# Mutating an antibody Fv against a DUF481 domain-containing protein

The target is a DUF481 domain-containing protein from Ignavibacteria, and the sequence used may represent one domain of it. The site spans several strands and loops and mixes charged side chains with nonpolar patches. Every structure and binding outcome here is computed, not measured.

Target sequence: MIAAGLGNTWVDNKNTRFKTDYSFTYSFQSDVVKNPFVKNNFPGLRFTYNFWHNLTASTDFESIFIADWNLDNSKDVRIDFYNALPIKISEVFSLKPSLQLLWRNEPSLTEIDLFGSNGTPAGTTVLTPLKKLDSLFSLTLVVKI

Starting Fv: VH: EVQLVQSGAEVKKPGASVKVSCKASGYNPADRYWYWVRQAPGQGLEWIGEIDTFYDEINFNEKFKSRATLTVDTSTSTAYLELSSLRSEDTAVYYCARDQDYGYWGQGTLVTVSS VL: DIQMTQSPSSLSASVGDRVTITCKASQNVNNQLAWFQQKPGKAPKGLIYSASTLQSGVPSRFSGSGSGTDFTLTISSLQPEDFATYYCQQNYSLPDTFGQGTKVEIK

Structure prediction before any mutation:
């Protein structure tokens, strides 16, 4: 993906930062299963925000949101939503629990077998969409020297 | 009891550099910031910059950004301020401070810049 | 930059007097305002942080109030050890900035 755009900083102080970015994009896509209704290369719009807030002396909150809209297919909207709680444990160690949510209005397709009425394979496949929402929880340990 | 002990007084000529150290004895794992503040003779307090040790981020007062360097040696719990291209108006007492609320201050280091 | 303006620049007072020092920020700093005491030849000492919270070991005769742009330090009954210069400071927005100071002298 190639992107160019503008940003705006709404809040920038010692306890809180909030920024938004608005971009025009050009995407290069290669699917696992080719969807004949979706172009491999397309122009798009991207909206992002970056939010950061100090909760305590040792704990912050960060949130990153990315929304992509395919201009060649108005139903193709994609969201990447990341949230984390960085925690300083010592001079050397930090801990960062995080949750990332990936959502697509039109998920990629995958092939599945058709089965006959008695449960035997029919020898053909159909395309079916992957799940709209994927989630990933991570617990990261950061070590400084 | 957290204490901050700074290096001794220095006399420098214009155009030289100075490096002031600040050693923390006793530490709180939640201590996050190192601050540097100066006070010219008979004047108020002026913020030089800070290190956020959580993200290793350094912020400077724009007045000093081109001439100042802030570093921390975590193995010795020592912070350093280096100020280059010294001028006579840089004559001041230089303080380090720690804690998000400037709770701990060093004793100060007098830097005198004279030709 | 957020400018911090203290009033008065100096004052003379007697032991036992109630002393009030004000600090005005050029922009909103929420409650991220601190007060410091400095005696000649000494480093500043924290008195109050978050506008109204006393630092550990600070006598209860010191109090702070205010939010946003207008803040007040009050010494309810001045003691001999309270003759010093007082500074306000904001750490809401970079760069951190200090008031010009208020010198409290013996009358």

Numbering runs sequentially along each chain rather than following an antibody scheme. Binder residues carry the prefix VH or VL, and all other residues belong to the target.

In the starting model, CDR-H2 lies against target W52 and D60 and the P86–K88 loop, and also reaches K144. CDR-L3 meets N13 and K14, while CDR-H1 and CDR-H3 form salt bridges with D60 and E91, respectively. Each design is compared with the baseline, the best sequence up to that point.

## 1. VH Y55→W

In terms of binding the target, VH Y55→W is predicted to make the Fv inferior to the baseline. This CDR-H2 tyrosine packs against strand residues W52 and D60 and hydrogen-bonds to both. Tryptophan is bulkier and has no hydroxyl, so it probably cannot reproduce that arrangement, although the variant yields no reliable pose to show this. The tyrosine stays.

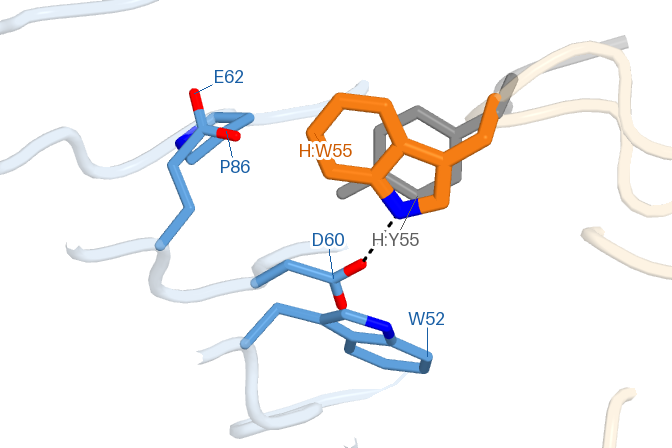
VH Y55→W is shown with target W52, D60, E62 and P86, with the old side chain gray, the new one orange and target residues blue. Throughout, dashed lines are the polar contacts of just the one model drawn; the description keeps to bonds found in a majority of the models.

## 2. VH A30→P/Y35→L

Introducing VH A30→P/Y35→L sharply lowers predicted affinity, and the complex cannot be modelled with confidence. Both positions lie in CDR-H1, where VH A30 only grazes A57 and VH Y35 only grazes K14. Such marginal contacts do not explain the loss. Proline may distort the loop, or leucine may support it less well than the aromatic ring. Neither mutation is kept.

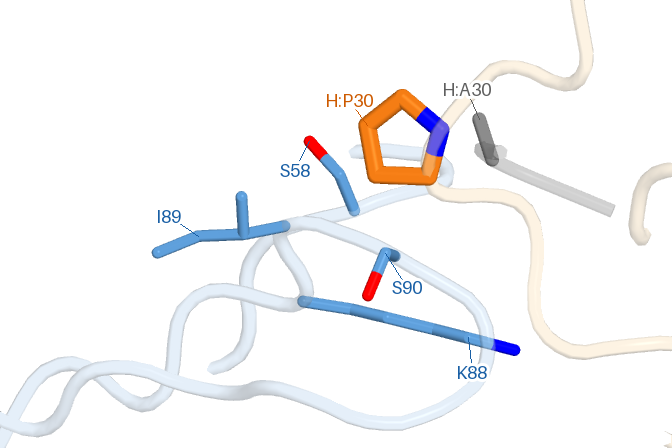
VH A30→P is shown with target S58, K88, I89 and S90.

## 3. VL Y92→Q

With VL Y92→Q, computed affinity falls steeply. The CDR-L3 tyrosine packs on N13, hydrogen-bonds to it and makes a backbone-to-backbone hydrogen bond with K14. The variant has no dependable pose. Glutamine can form hydrogen bonds but lacks a broad, rigid ring, which suggests that polarity alone is insufficient here. The baseline is unchanged.

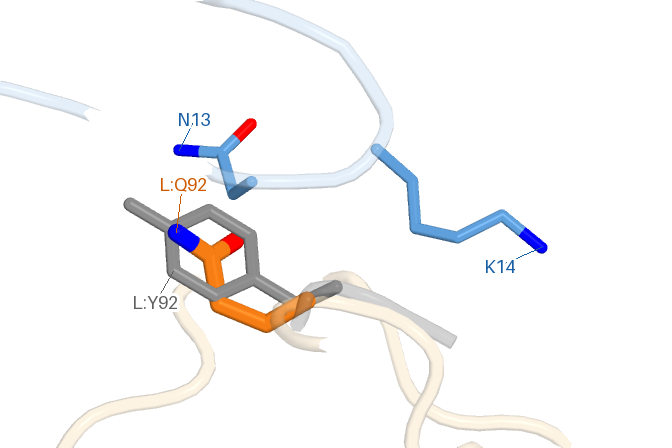
VL Y92→Q, laid onto the earlier design's pose, is shown with target N13 and K14.

## 4. VH F54→N/Y55→H and VL N91→E

For the binder carrying VH F54→N/Y55→H and VL N91→E, modelled association is strongly disfavored relative to the baseline. VH F54 in CDR-H2 ordinarily packs on D60, P86, I87 and K88, and the adjacent VH Y55 engages W52 and D60. VL N91 in CDR-L3 just brushes K14.

Asparagine offers little nonpolar surface, and histidine has less reach than tyrosine. Either could outweigh any attraction between the new glutamate and K14, but the placement is uncertain and the effects cannot be separated. The design is dropped.

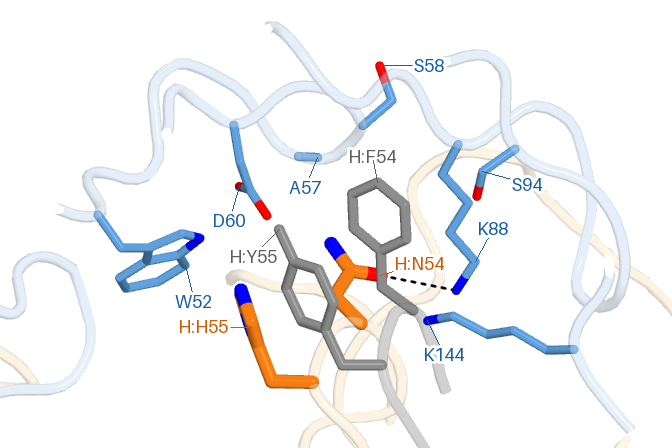
VH F54→N/Y55→H is shown with target W52, A57, S58, D60, K88, S94 and K144.

## 5. VH D31→T and VL S93→I

For the variant with VH D31→T and VL S93→I, the interface is predicted to bind better. In CDR-H1, the backbone hydrogen bond from VH D31 to K88 gives way to light threonine contacts with K88 and E91. In CDR-L3, the serine has no stable target contact, while isoleucine lightly touches D12.

These contacts do not clearly account for the gain. Removing a negative charge near E91 may help, but neither mutation is tested alone. Both enter the baseline.

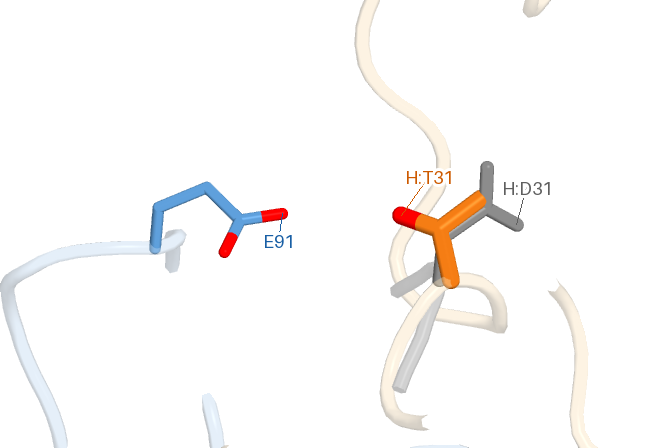
VH D31→T is shown with target E91.

## 6. VH T53→P/F54→N

VH T53→P/F54→N is expected to leave the Fv far inferior to the baseline in binding, and no credible pose emerges. In CDR-H2, the backbone of VH T53 hydrogen-bonds to K144, and VH F54 covers D60 and the P86–K88 loop. Proline removes a backbone NH and restricts the turn, while asparagine replaces a hydrophobic ring with a small amide. Either could be responsible, and the pair is discarded.

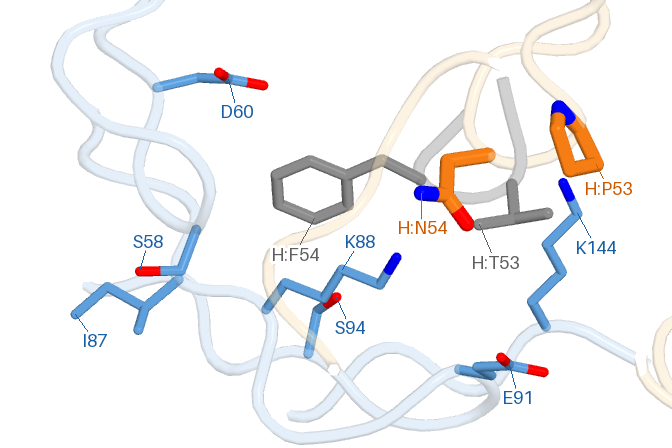
VH T53→P/F54→N is shown with target S58, D60, I87, K88, E91, S94 and K144.

## 7. VH R32→K/Y55→F and VL Y92→L

Introducing VH R32→K/Y55→F and VL Y92→L lowers predicted affinity. The CDR-H1 lysine preserves the salt bridge with D60. VH F55 packs on R17 and W52 but loses both hydrogen bonds of the tyrosine. VL L92 packs on N13 and N15 and retains the backbone bond with K14, but loses the hydrogen bond to N13.

Nearby, VH F54 shifts from I87 and K88 toward W52, and VH Y33 leaves K14. The pattern suggests that nonpolar packing does not make up for the two tyrosine hydroxyls, although a contribution from the lysine cannot be excluded. The baseline stands.

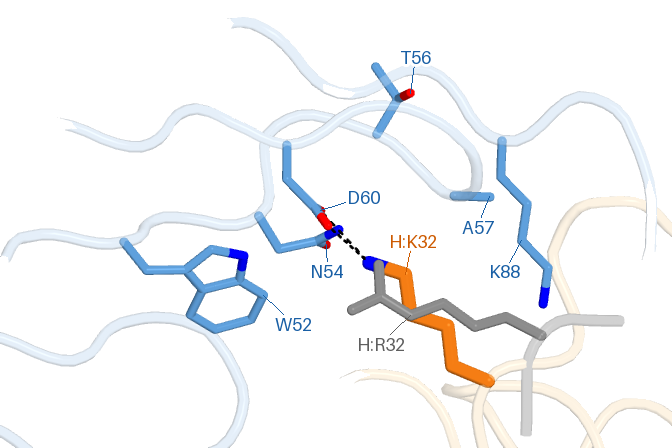
VH R32→K is shown with target W52, N54, T56, A57, D60 and K88.

## 8. VH F54→L

With VH F54→L, computed affinity rises. Phenylalanine packs on D60, P86, I87 and K88, whereas leucine concentrates on P86 and K88. VH Y55 trades its packing on W52 for packing on P86, and VL L94 gains contact with K14 as VH Y33 loses it.

Leucine remains hydrophobic, which suits the proline ring and the aliphatic part of the lysine. Its smaller size may let CDR-H2 settle more comfortably against this loop. The mutation joins the baseline.

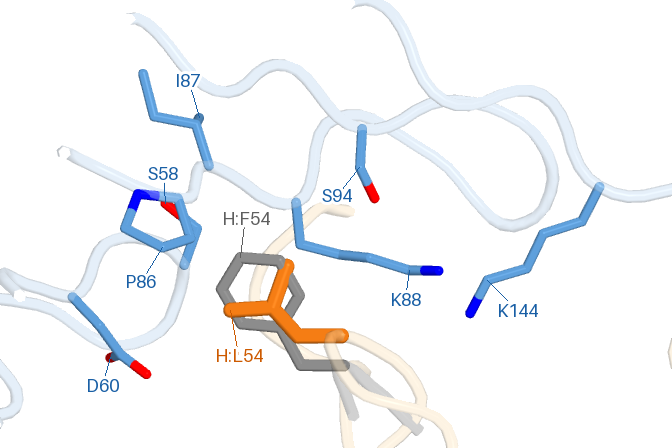
VH F54→L is shown with target S58, D60, P86, I87, K88, S94 and K144.

## 9. VH R98→Y and VL Y92→Q

For the binder carrying VH R98→Y and VL Y92→Q, predicted association is much less favorable, and the binding geometry is unresolved. VH R98 in CDR-H3 forms a salt bridge with E91 that neutral tyrosine cannot make. The glutamine again removes the ring that rests on N13. Because that mutation alone produces a large predicted loss in design 3, the cost of replacing the arginine remains unknown. Both are rejected.

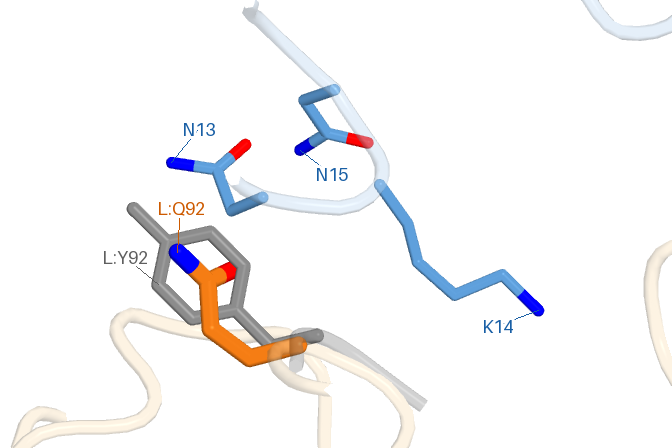
VL Y92→Q, laid onto the earlier design's pose, is shown with target N13, K14 and N15.

## 10. VH Y55→F and VL L94→W/D96→F

For the variant with VH Y55→F and VL L94→W/D96→F, the modelled interface binds far worse and has no trustworthy pose. In the baseline, VH Y55 hydrogen-bonds to W52 and D60, while in CDR-L3, VL L94 packs on K14 and VL D96 forms a salt bridge with it. The mutations remove a hydroxyl and a negative charge and add two large rings near the lysine. Lost polar pairing and crowding are both plausible causes. None is carried forward.

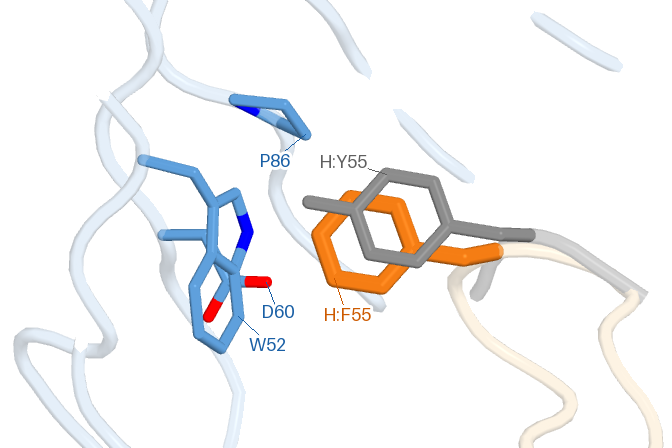
VH Y55→F, laid onto the earlier design's pose, is shown with target W52, D60 and P86.

## 11. VH R32→S/L54→Y and VL Y92→S

Together, VH R32→S/L54→Y and VL Y92→S are expected to make the Fv a much poorer binder than the baseline. VH R32 pairs with D60 and packs on K88, VH L54 rests on P86 and K88, and VL Y92 engages N13 and K14. The serines probably cannot replace these side-chain contacts, and tyrosine returns bulk to a position where leucine is favored over phenylalanine. With no reliable pose, these explanations remain tentative. The baseline is retained.

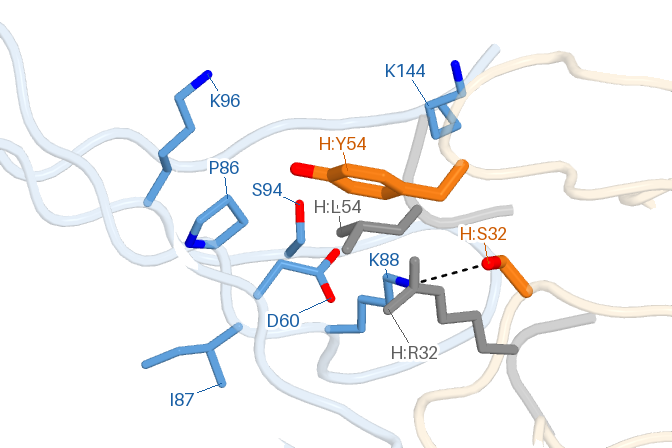
VH R32→S/L54→Y is shown with target D60, P86, I87, K88, S94, K96 and K144.

## 12. VH T53→P

Introducing VH T53→P greatly reduces predicted affinity and leaves the Fv without a well-defined placement. In the current baseline, the threonine backbone hydrogen-bonds to both K88 and K144. Proline likely disrupts the CDR-H2 geometry that presents it to these lysines. The result suggests that proline alone could account for the loss in design 6. The threonine stays.

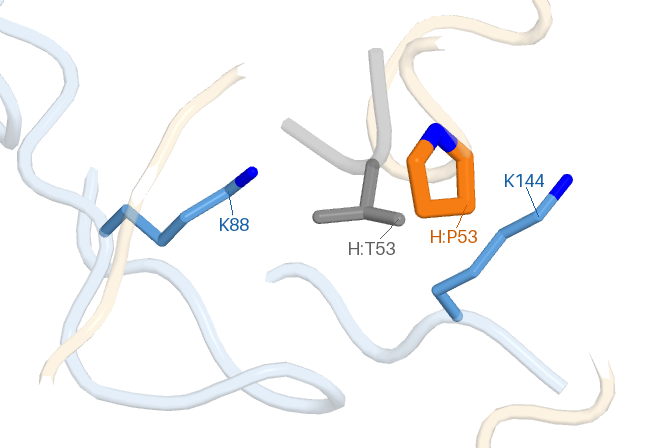
VH T53→P is shown with target K88 and K144.

## 13. VH E50→S/D56→L

With VH E50→S/D56→L, computed affinity declines. These CDR-H2 acids form salt bridges with K14 and K144, respectively. The serine makes no lasting target contact, and the leucine only packs on K144. Framework residue VH T74 gains a hydrogen bond to the K144 backbone and VL N91 packs on K14, while VL Q32 loses its hydrogen bond to N15. The new contacts apparently do not compensate for the two lost charge pairs, so both acids are retained.

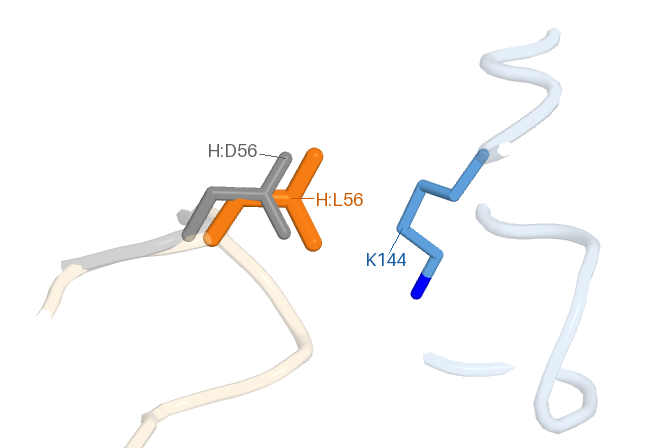
VH D56→L is shown with target K144.

## 14. VH Y33→F and VL Q32→G/L94→F

For the binder carrying VH Y33→F and VL Q32→G/L94→F, predicted association is favored over the baseline. Neither residue at VH 33 in CDR-H1 makes a stable target contact in this comparison. Glycine in CDR-L1 gives up the hydrogen bond to N15, and VL F94 packs on K14 as the leucine does. Elsewhere, VH R32 gains a hydrogen bond to the A57 backbone, and VH Q100 packs on A57.

The ring may cover the lysine more effectively, or the Fv may seat slightly differently, but no single mutation can be credited. All three are kept.

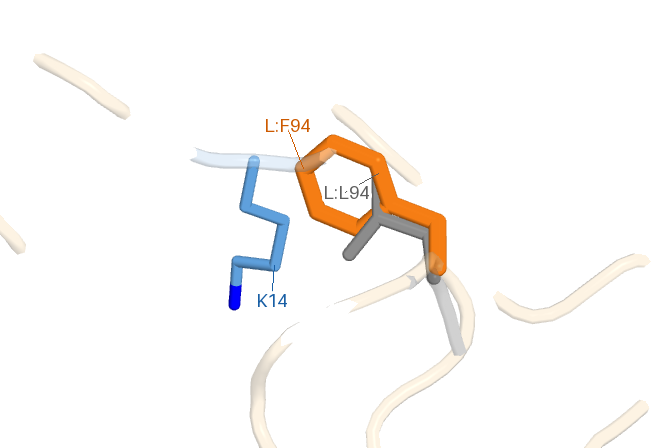
VL L94→F is shown with target K14.

## Final design and target preferences

Design 14 is the best overall, carrying VH D31→T/Y33→F/F54→L and VL Q32→G/S93→I/L94→F. It is predicted to bind far better than the starting Fv, and its interface is modelled with confidence.

Final Fv: VH: EVQLVQSGAEVKKPGASVKVSCKASGYNPATRFWYWVRQAPGQGLEWIGEIDTLYDEINFNEKFKSRATLTVDTSTSTAYLELSSLRSEDTAVYYCARDQDYGYWGQGTLVTVSS VL: DIQMTQSPSSLSASVGDRVTITCKASQNVNNGLAWFQQKPGKAPKGLIYSASTLQSGVPSRFSGSGSGTDFTLTISSLQPEDFATYYCQQNYIFPDTFGQGTKVEIK

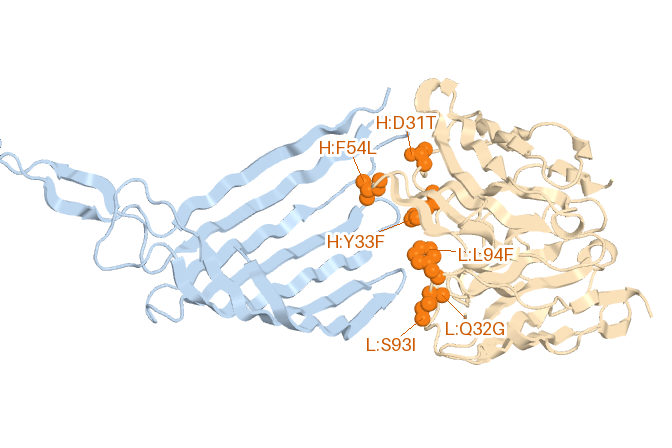
The whole final complex is shown with the target pale blue, the binder pale orange and side chains that differ from the start as orange spheres.

The predictions favor a binder anchored through CDR-H2 and CDR-L3. Single mutations give the clearest evidence, supporting tyrosine at VH 55 against W52 and D60, and tyrosine at VL 92 against N13. They also favor a moderately sized hydrophobe, leucine, at VH 54 against the P86–K88 loop, and threonine over proline at VH 53 beside K88 and K144.

Charge complementarity also appears favored, although these positions change only in combination. The acids VH E50 and VL D96 pair with K14, and VH D56 pairs with K144, while the basic VH R32 and VH R98 pair with D60 and E91. Around these pairs, the final model accommodates VH T31 against E91, VL I93 against N13 and VL F94 against K14.

The predictions argue against proline at VH 53, replacing either anchoring tyrosine, and exchanging salt-bridging residues for neutral ones. Less directly, they also disfavor polar or bulkier side chains at VH 54.